# Notebook: a nanobody against an Rrf2 family regulator

The target is an Rrf2 family transcriptional regulator from Ignavibacteria bacterium, and the binder is a nanobody of 126 residues. The sequence shown may be one domain of the target.

Target sequence: MMQLTLAGEYAIRTMIHLAENEDKQIVTIKEIANQQNIPEKFLRKIIPQLCSAGLIKSYKGINGGISFAKSPDEITPYDIIQAVEGPLALNKCLIDKEFCSNTRWCSVHTLWCDLLAMMRQRLSSKSIKELAIESMKRRLHLKQIINN
Starting nanobody: QVQLQESGGGLVQAGGSLRLSCAASGSISSFRIMGWYRQAPGKEREFVAGITGRGLTAYADSVKGRFTISRDNAKNTVYLQMNSLKPEDTAVYYCAVFDFRYSPGGFGYELISDYWGQGTQVTVSS

Computed backbone of the complex, before any changes:
């Protein structure tokens, strides 16, 4: 099944939330977990991976939380997925050159390479800041708000 | 519970400027979104501008480049600077505060609560 893990999904939600809601202040893990409907213990597992990738900083203590280490203009969904899922691969021959000895002339291998390149391009096409703006605009245009 | 009061509306000639203010009574967390909407006679209410607690902004295409939303968290106040006003900007302008929660099903959000001001009239004469 070609599907993001929960770690990937929660990491993207966390980073978009941070782009919307960091007001020169640390955003607490409890607030992110509550507002994004993420189990707090699971979120605490994801944060070190995002820190190691240089995307966020974490702060310990009773009022601890996270902030950006890098501008949200420069962070893409691709960066986030790679930080928590590792390098994307569509087939084993893209990971392990010894899996298939015919990779140099295999037309199926070329297809996997092309698809992976397309995925990287699409996932890198918008920043987390752009996605946060789009998310806010969608919410502010809800019919229940406008038709009231 | 939050109560909102708009001010700064009035009559202005086309090309002029107005600054609307929305003062909130009660605590507004940095995670709440505040916005301006407007409604002209006989038309549906439309989005004008929105701002998050950290200052991320969004604008309707019809006002982009002419209107600027800003927020003073210390004063619990949101502003709408309206420049280069046109007769079609004539409407009652409403300030609102929204509380959303992530809901299952992708990037979906559920509106939990909303609070609205009583509105302020802006009239732009030709």
């Amino acid at each position: 099944m070609m599907q993001l893990t929960l770690a990937g999904e929660y990491a993207i939600r966390t980073m978009i939330h941070l782009a919307e809601n960091e007001d020169k202040q640390i955003v607490t893990i409890k607030e992110i977990a509550n507002q994004q409907n993420i189990p707090e213990k699971f979120l605490r597992k994801i944060i070190p991976q995002l820190c190691s990738a240089g995307l966020i900083k974490s702060y310990k203590g009773i009022n601890g939380g996270i902030s950006f280490a890098k501008s949200p203009d420069e962070i893409t969904p691709y960066d986030i997925i790679q930080a928590v899922e590792g390098p994307l691969a569509l087939n084993k021959c893209l990971i392990d050159k010894e899996f298939c000895s015919n990779t140099r002339w295999c037309s199926v291998h070329t297809l996997w390479c092309d698809l992976l390149a397309m995925m990287r391009q699409r996932l890198s096409s918008k920043s987390i800041k752009e996605l946060a703006i789009e998310s806010m605009k969608r919410r502010l245009h809800l019919k229940q708000i406008i038709n009231n | 519970q939050v109560q909102l009061q708009e001010s700064g509306g009035g009559l202005v000639q086309a090309g002029g400027s107005l600054r609307l203010s929305c003062a909130a009574s009660g605590s507004i967390s940095s995670f709440r979104i505040m916005g301006w909407y407007r409604q002209a006679p006989g038309k549906e209410r439309e989005f004008v501008a929105g701002i998050t607690g950290r200052g991320l902004t969004a604008y309707a295409d019809s006002v982009k480049g002419r209107f600027t939303i800003s927020r003073d968290n210390a004063k619990n106040t949101v502003y709408l600077q309206m420049n280069s006003l046109k007769p079609e900007d004539t409407a009652v302008y409403y300030c609102a505060v929204f509380d959303f929660r992530y809901s299952p099903g992708g990037f979906g959000y559920e509106l939990i609560s909303d609070y609205w001001g009583q509105g302020t009239q802006v009239t732009v004469s030709s």

Both chains are numbered sequentially as shown, not by an antibody scheme. Every pose and every verdict below is the output of a computation; nothing here has been measured.

## The site and the starting contacts

The site is mostly helical. One part is greasy: target A132, I133, M136, L140, L142 and I145. Around it lie charged and polar residues, among them target E20, E22, D23, E31, Q36, K137 and R139.

In the starting binder, CDR1 places F31 on target H17, E31 and Q35, and I33 on L140. In CDR2, the T52 side chain hydrogen-bonds to the backbone of target E20, R54 rests on N21, and L56 covers E20, A132, I133 and M136. CDR3 brings F98, F100, Y102, Y109 and L111. Framework residues Y37, R45, F47 and W116 line the end near target L140 to N148. This design is the first current lead.

## Aromatic residues of CDR3 and CDR1

Mutant 1 carries F98->L and Y102->F, both in CDR3. Following these mutations, the complex with the target is predicted to be equally stable, and the current lead stays. L98 keeps target I145 but loses L140, while the unchanged F100 gains I145. F102 still packs on target R13 and Q36, and its backbone pairing with Q35 persists. The tyrosine hydroxyl had no listed contact, which probably explains why its loss costs little.

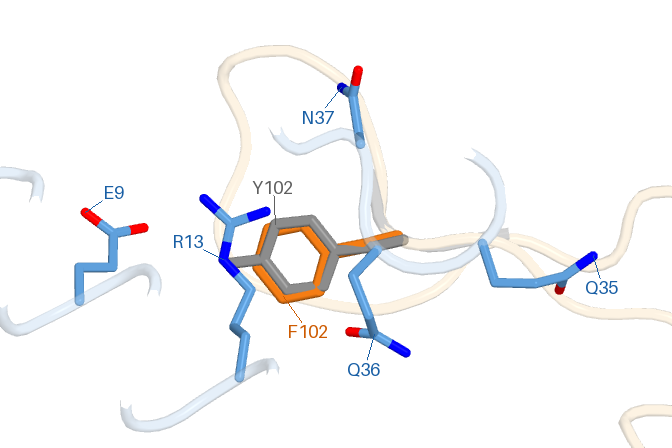
Close-up of Y102->F near target R13, Q35 and Q36, with the old side chain in gray, the new one in orange and the target's residues in blue. Each close-up shows one of several predicted models, with close polar atoms joined by dashes; some don't hold up in repeat predictions, and the text doesn't count them.

Mutant 2 carries F31->P in CDR1 and R101->H in CDR3. The binder with this pair is predicted to underperform the current lead, which is kept. F31 lay on target H17, E31 and Q35; P31 touches only N21 and Q35. H101 gains a contact with target Q35 that R101 hardly made. The likelier cost is at 31, where proline has no aromatic ring to spread over the target, though the two changes are not separated.

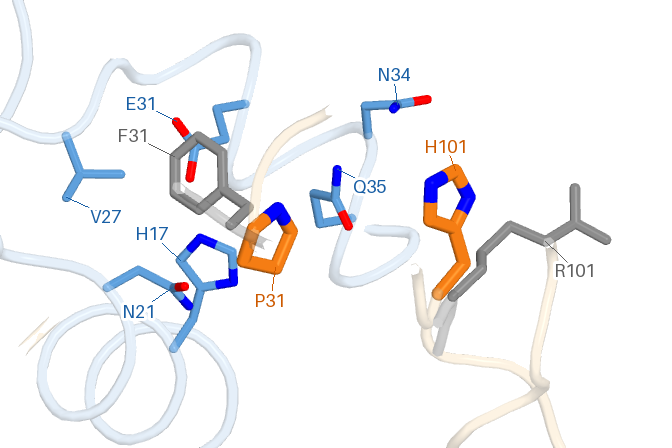
Close-up of F31->P and R101->H near target H17, N21, E31 and Q35.

## CDR2 over the helices, with its CDR1 and CDR3 neighbors

Mutant 3 carries G50->R, G53->R and L56->Y in CDR2, plus L111->S in CDR3. Under these four mutations, the interface with the target is predicted to become much weaker, so the current lead stands. The model settles on no dependable pose, leaving only the old contacts to read. L56 covered target E20, A132, I133 and M136; L111 sat on Q144 and I145; G50 came close to M136 and L140. A long, charged arginine at 50 may crowd that greasy spot, but any of the four could be responsible.

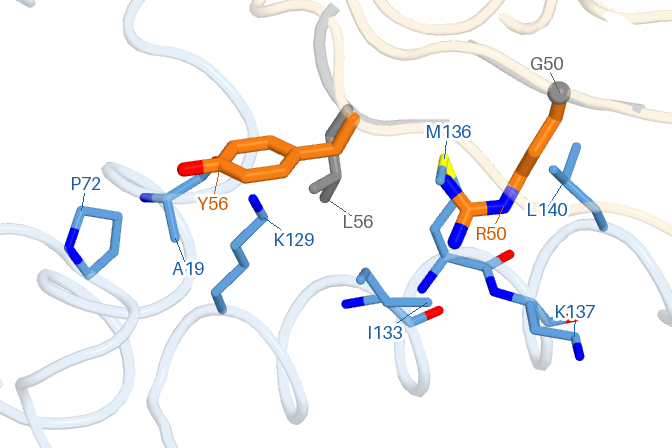
Close-up of L56->Y and G50->R laid onto the earlier design's pose, near target K129, I133, M136 and L140.

Mutant 4 carries F31->W in CDR1, R54->Y in CDR2, and F100->L and F107->M in CDR3. Following these mutations, the complex is predicted to be far less stable, and the current lead is unchanged. Again the new side chains cannot be placed with confidence. Before the change, F31 lay on target H17, E31 and Q35, R54 on N21, and F100 on R139 and L142; F107 had no lasting contact. Leucine at 100 gives up an aromatic ring, a possible loss against R139, but the bundle hides which change matters.

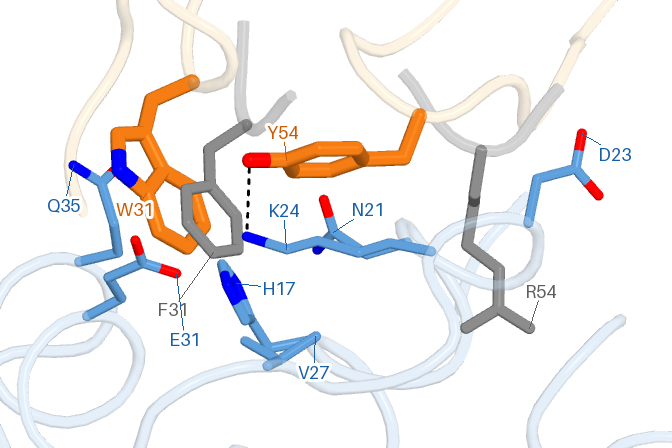
Close-up of R54->Y and F31->W near target H17, N21, D23, E31 and Q35.

Mutant 5 carries I33->L in CDR1 and R54->N in CDR2. The binder with both is predicted to outbind the current lead, and it becomes the new one. L33 keeps target L140 and adds M136. R54 touched only N21, whereas the N54 side chain hydrogen-bonds to the backbone of target A19 and E22, its own backbone pairs with E20, and it packs along E20 to D23. L56 loses A132. Asparagine's compact polar side chain plausibly suits this exposed backbone, though I33->L may share the credit.

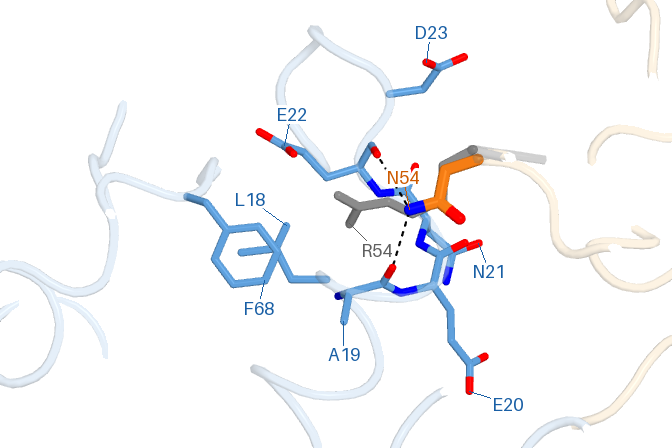
Close-up of R54->N near target A19, E20, N21, E22 and D23.

## CDR1 and CDR2 between the acidic edge and M136

Mutant 6 carries R32->S and L33->W in CDR1, and G53->V and A58->V in CDR2. Under these mutations, the interface is predicted to become much weaker, and mutant 5 remains the current lead. No trustworthy placement emerges. In the lead, R32 forms a salt bridge with target E31, L33 packs on M136 and L140, and A58 packs on K137; G53 only grazes E20. Tryptophan is much larger than leucine and may not fit at 33, but the other three changes cloud the reading.

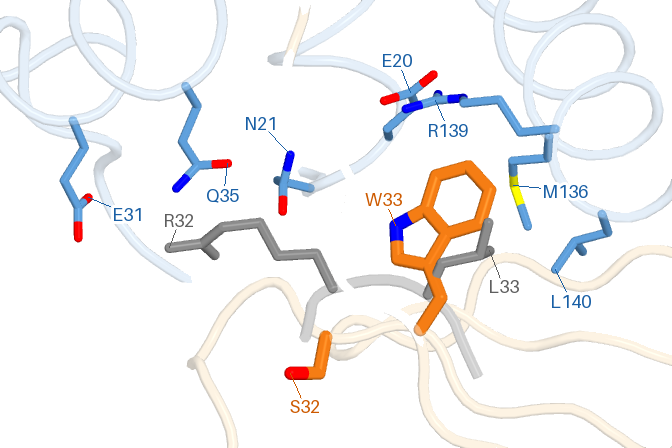
Close-up of L33->W and R32->S near target E31, M136, R139 and L140.

Mutant 7 carries R32->N in CDR1, N54->Y and L56->S in CDR2, and Y109->L in CDR3. Following these mutations, the complex is predicted to be far less stable, so the lead holds. The pose is too uncertain to read new contacts. At stake were the R32 salt bridge to target E31, the N54 hydrogen bonds around A19 to E22, L56 packing on E20 and K129, and a hydrogen bond from Y109 to Q36. Leucine at 109 cannot replace that last bond, one plausible cost among several.

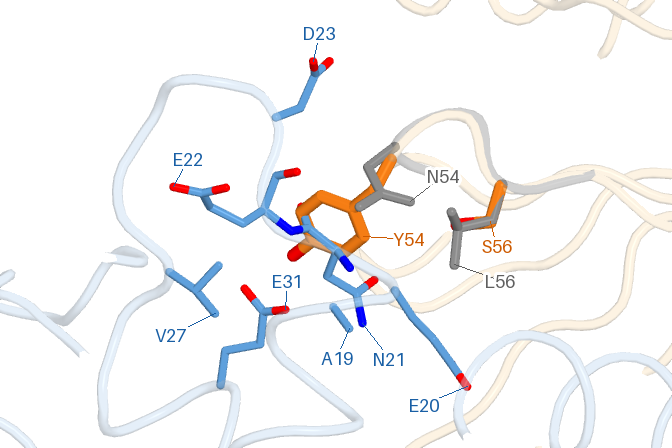
Close-up of N54->Y and L56->S laid onto the earlier design's pose, near target A19, E20, N21, E22 and D23.

Mutant 8 carries R32->P in CDR1 and L56->I in CDR2. The binder with this pair is predicted to underperform the current lead by a wide margin, and the lead is kept. The prediction commits to no binding pose. R32 had paired with target E31, and L56 had packed on E20 and K129. Isoleucine is as greasy as leucine and similar in size, so proline, which stiffens the backbone, is the more obvious suspect; the contacts cannot confirm it.

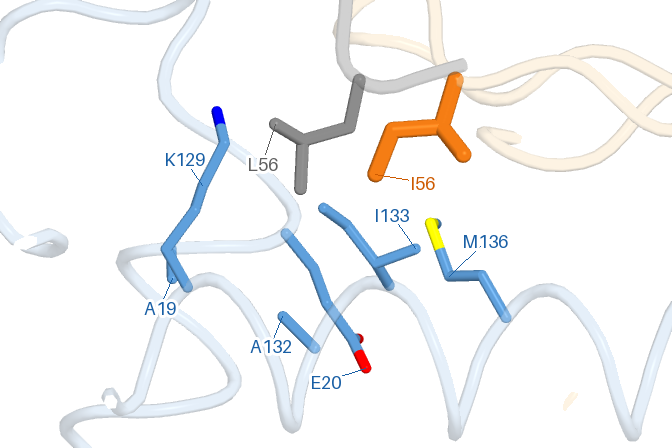
Close-up of L56->I near target E20, K129, I133 and M136.

Mutant 9 carries L33->V in CDR1, G50->L in CDR2, and G106->S and D114->S in CDR3. Under these mutations, the interface is predicted to become much weaker, and the lead does not move. The model again offers no reliable arrangement. L33 had packed on target M136 and L140, which G50 also approached; G106 lay near E9 and R13, and D114 near N148, all without firm contact. Leucine at 50 adds bulk where glycine had none, which may disturb the neighboring fit.

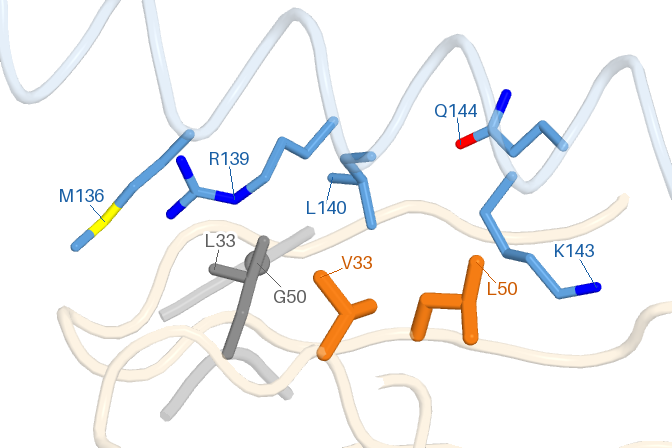
Close-up of L33->V and G50->L near target M136, R139 and L140.

Mutant 10 carries R32->A in CDR1, T52->S and N54->Y in CDR2, and Y102->F in CDR3. Following these mutations, the complex is predicted to be more stable, and this becomes the current lead. A32 loses the salt bridge to target E31 and touches nothing. S52 keeps its side-chain hydrogen bond to the E20 backbone but drops M136. Y54 packs on target N21, D23 and K24, with its backbone bonding to N21, E22 and D23. F31 gains H17, N21 and K24, while F102 keeps the contacts of Y102. The broad tyrosine ring may offset the lost salt bridge, but no single change earns the credit. Tyrosine at 54 also appeared in mutants 4 and 7, so its partners there look more suspect.

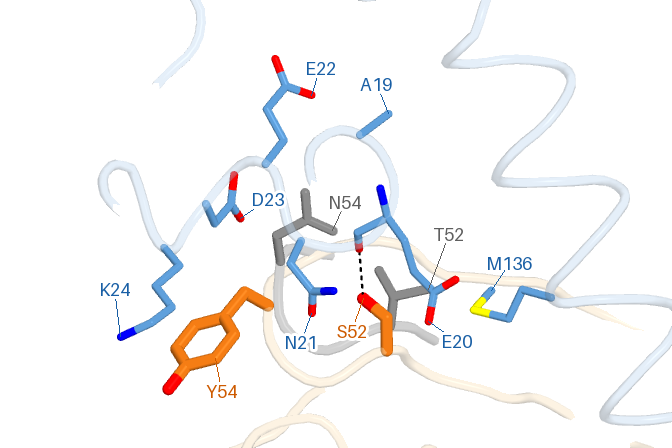
Close-up of N54->Y and T52->S near target E20, N21, E22, D23 and K24.

## The CDR3 loop

Mutant 11 carries G106->I and S113->K, both in CDR3. The binder with these mutations is predicted to fall far short of the current lead, which stays. Neither new side chain holds a contact with the target. F107 gains target E9, but F31 loses K24, and Y54 loses its backbone hydrogen bond to N21 and its packing on D23. These shifts do not fully explain so large a drop; replacing flexible glycine may alter the loop itself.

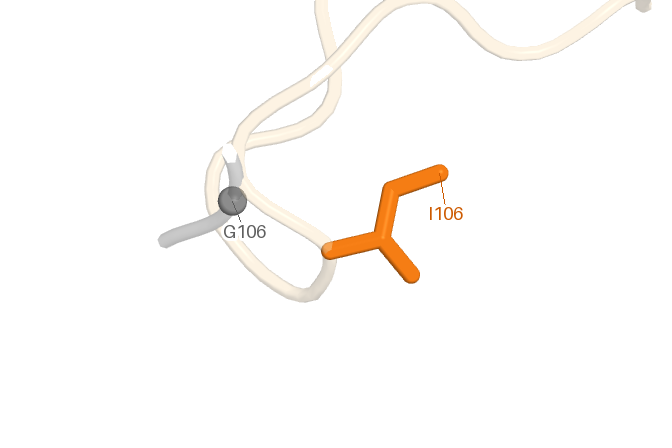
Close-up of G106->I, with no target residue close enough to be drawn.

Mutant 12 carries F100->W and Y109->A, again in CDR3. Under this pair, the interface is predicted to become much weaker, and mutant 10 is still the lead. W100 keeps target R139 and L142 and adds I145. A109 loses both the hydrogen bond to Q36 and the packing on R139. S103 and P104 gain backbone hydrogen bonds to target R13, and G106 gains one to E9, yet F31 loses K24 and V27, and S52 loses its packing on E20. Alanine's lack of a ring and hydroxyl is the clearest deficit, though tryptophan's bulk is not cleared.

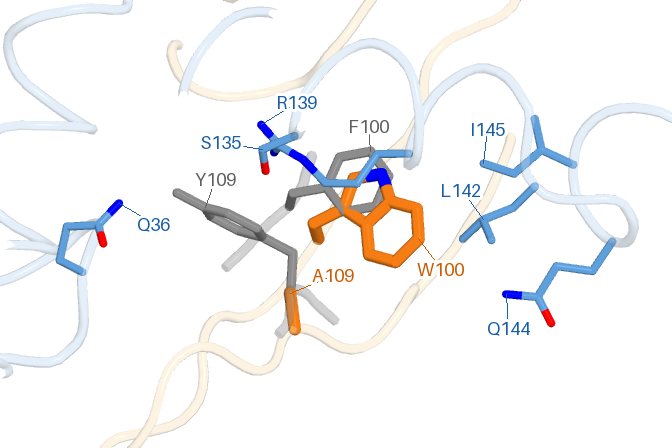
Close-up of F100->W and Y109->A near target Q36, R139, L142 and I145.

## CDR2 and CDR3 around E20 and R139

Mutant 13 carries L33->A in CDR1, S52->I in CDR2, and F100->Q and F107->H in CDR3. Following these mutations, the complex is predicted to be far less stable, and the lead is retained. A33 hardly reaches target R139 and L140 and loses M136. I52 swaps its bond to the E20 backbone for packing on M136 and R139. Q100 hydrogen-bonds to R139 but leaves L142, and H107 touches nothing. F31 and A58 each gain a contact, while Y54 loses backbone bonds to N21 and D23. Alanine is probably too small to fill the place of L33, one of several possible causes.

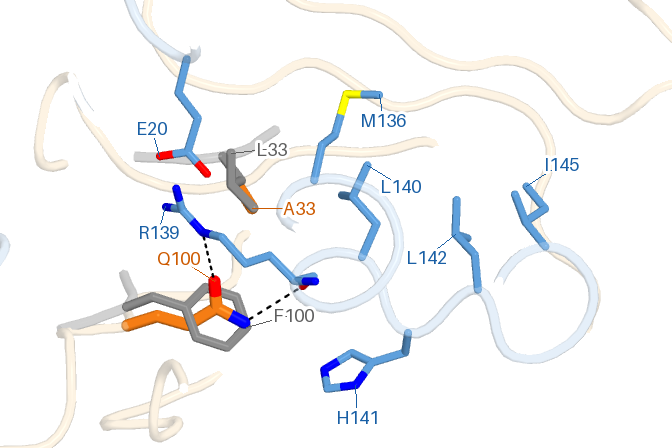
Close-up of F100->Q and L33->A near target M136, R139, L140 and L142.

Mutant 14 carries S52->W in CDR2 and F102->Y in CDR3. The binder with this pair is predicted to lag well behind the current lead, which remains. No pose can be relied on. S52 had bonded to the backbone of target E20, and F102 had packed on R13 and Q36. Tyrosine at 102 served in both earlier leads, so the bulky tryptophan at 52 is the likelier problem, though not a proven one.

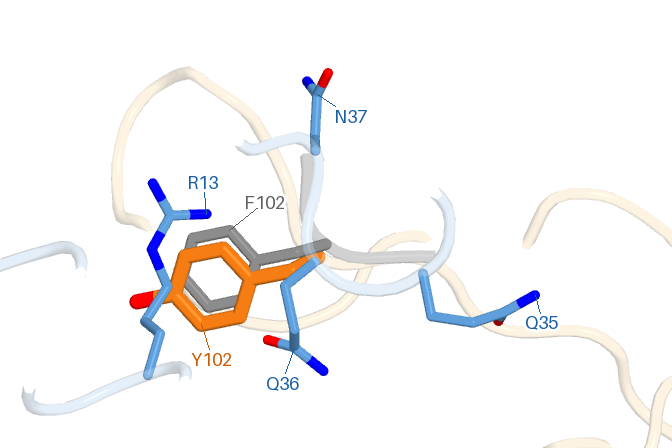
Close-up of F102->Y near target R13, Q35 and Q36.

Mutant 15 carries A58->E in CDR2 and F100->Q in CDR3. Under these mutations, the interface is predicted to become much weaker, and the lead is untouched. E58 still packs on target K137. Q100 keeps R139 but loses L142. Elsewhere F31 loses K24, S52 its packing on E20, and Y54 its backbone bond to N21. Polar glutamine is a poor substitute for phenylalanine beside greasy L142, which may account for part of the fall.

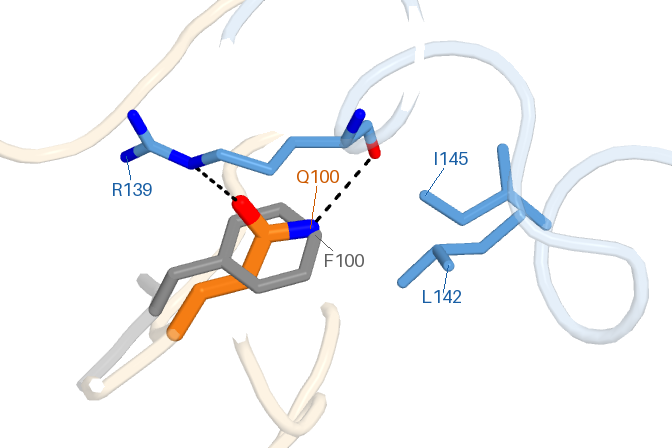
Close-up of F100->Q near target R139, L142 and I145.

Mutant 16 carries I51->V, S52->R and T57->R in CDR2, and F100->W in CDR3. Following these mutations, the complex is predicted to be far less stable, and the current lead is kept. R52 forms a salt bridge with target E20, and R57 forms one with D23. W100 trades L142 for K143, and L33 loses R139. Y37, F47 and L111 pick up contacts at Q144 or K143. R52 also sits close to target R139, and that like charge may undercut the new salt bridges.

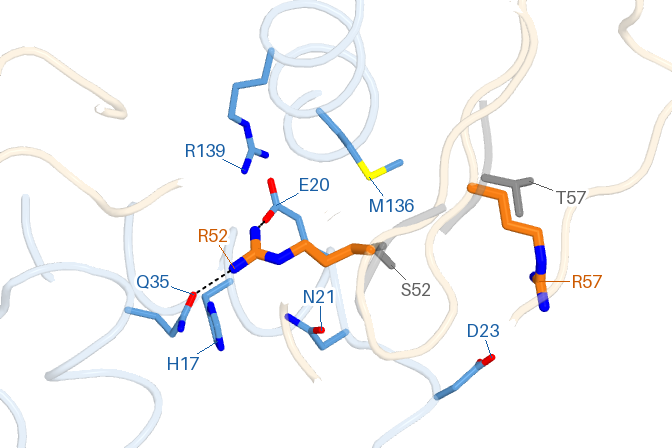
Close-up of S52->R and T57->R near target E20, D23, M136 and R139.

## The whole interface

The best design overall is mutant 10, predicted to bind better than the starting nanobody. It differs from the start by R32->A, I33->L, T52->S, R54->Y and Y102->F.

Final nanobody: QVQLQESGGGLVQAGGSLRLSCAASGSISSFALMGWYRQAPGKEREFVAGISGYGLTAYADSVKGRFTISRDNAKNTVYLQMNSLKPEDTAVYYCAVFDFRFSPGGFGYELISDYWGQGTQVTVSS

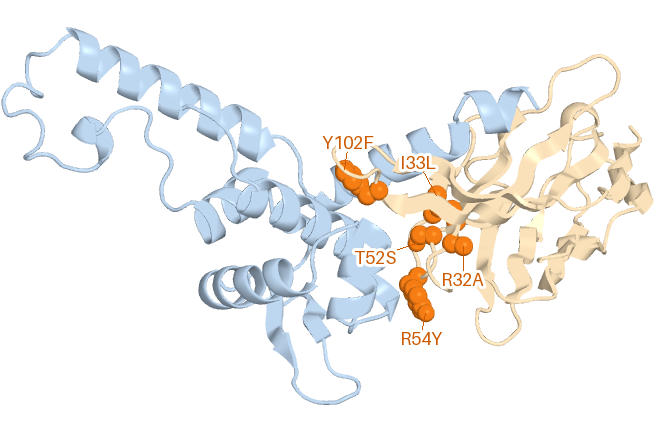
The whole final complex, with the target in pale blue, the binder in pale orange and the side chains that differ from the start as orange spheres.

## What this target wants from a binder

The predictions favor a greasy, medium-sized side chain at 33, facing target M136 and L140. Leucine serves best here; valine, alanine and tryptophan all appear in mutants that fall far behind. Leucine at 56 also looks worth keeping, since tyrosine, serine and isoleucine fare badly in company.

At 52, a small hydroxyl residue reaches the backbone of target E20. Isoleucine, tryptophan and arginine each coincide with large losses. At 54, asparagine and tyrosine both appear in improved designs, meeting the stretch from E20 to K24.

The aromatic positions matter too. Phenylalanine at 31 and 100 and tyrosine at 109 hold up better than any replacement tried, while 102 accepts tyrosine or phenylalanine. The salt bridge from R32 to target E31 seems dispensable, at least alongside the other changes in mutant 10.

What to avoid, on this evidence, is bulk at G50, substitution at G106, proline in CDR1, and added charge near target R139. Most of these lessons come from combined mutations, so they are leads for single-change tests rather than settled rules. The framework contacts were never varied, and their importance remains an open question.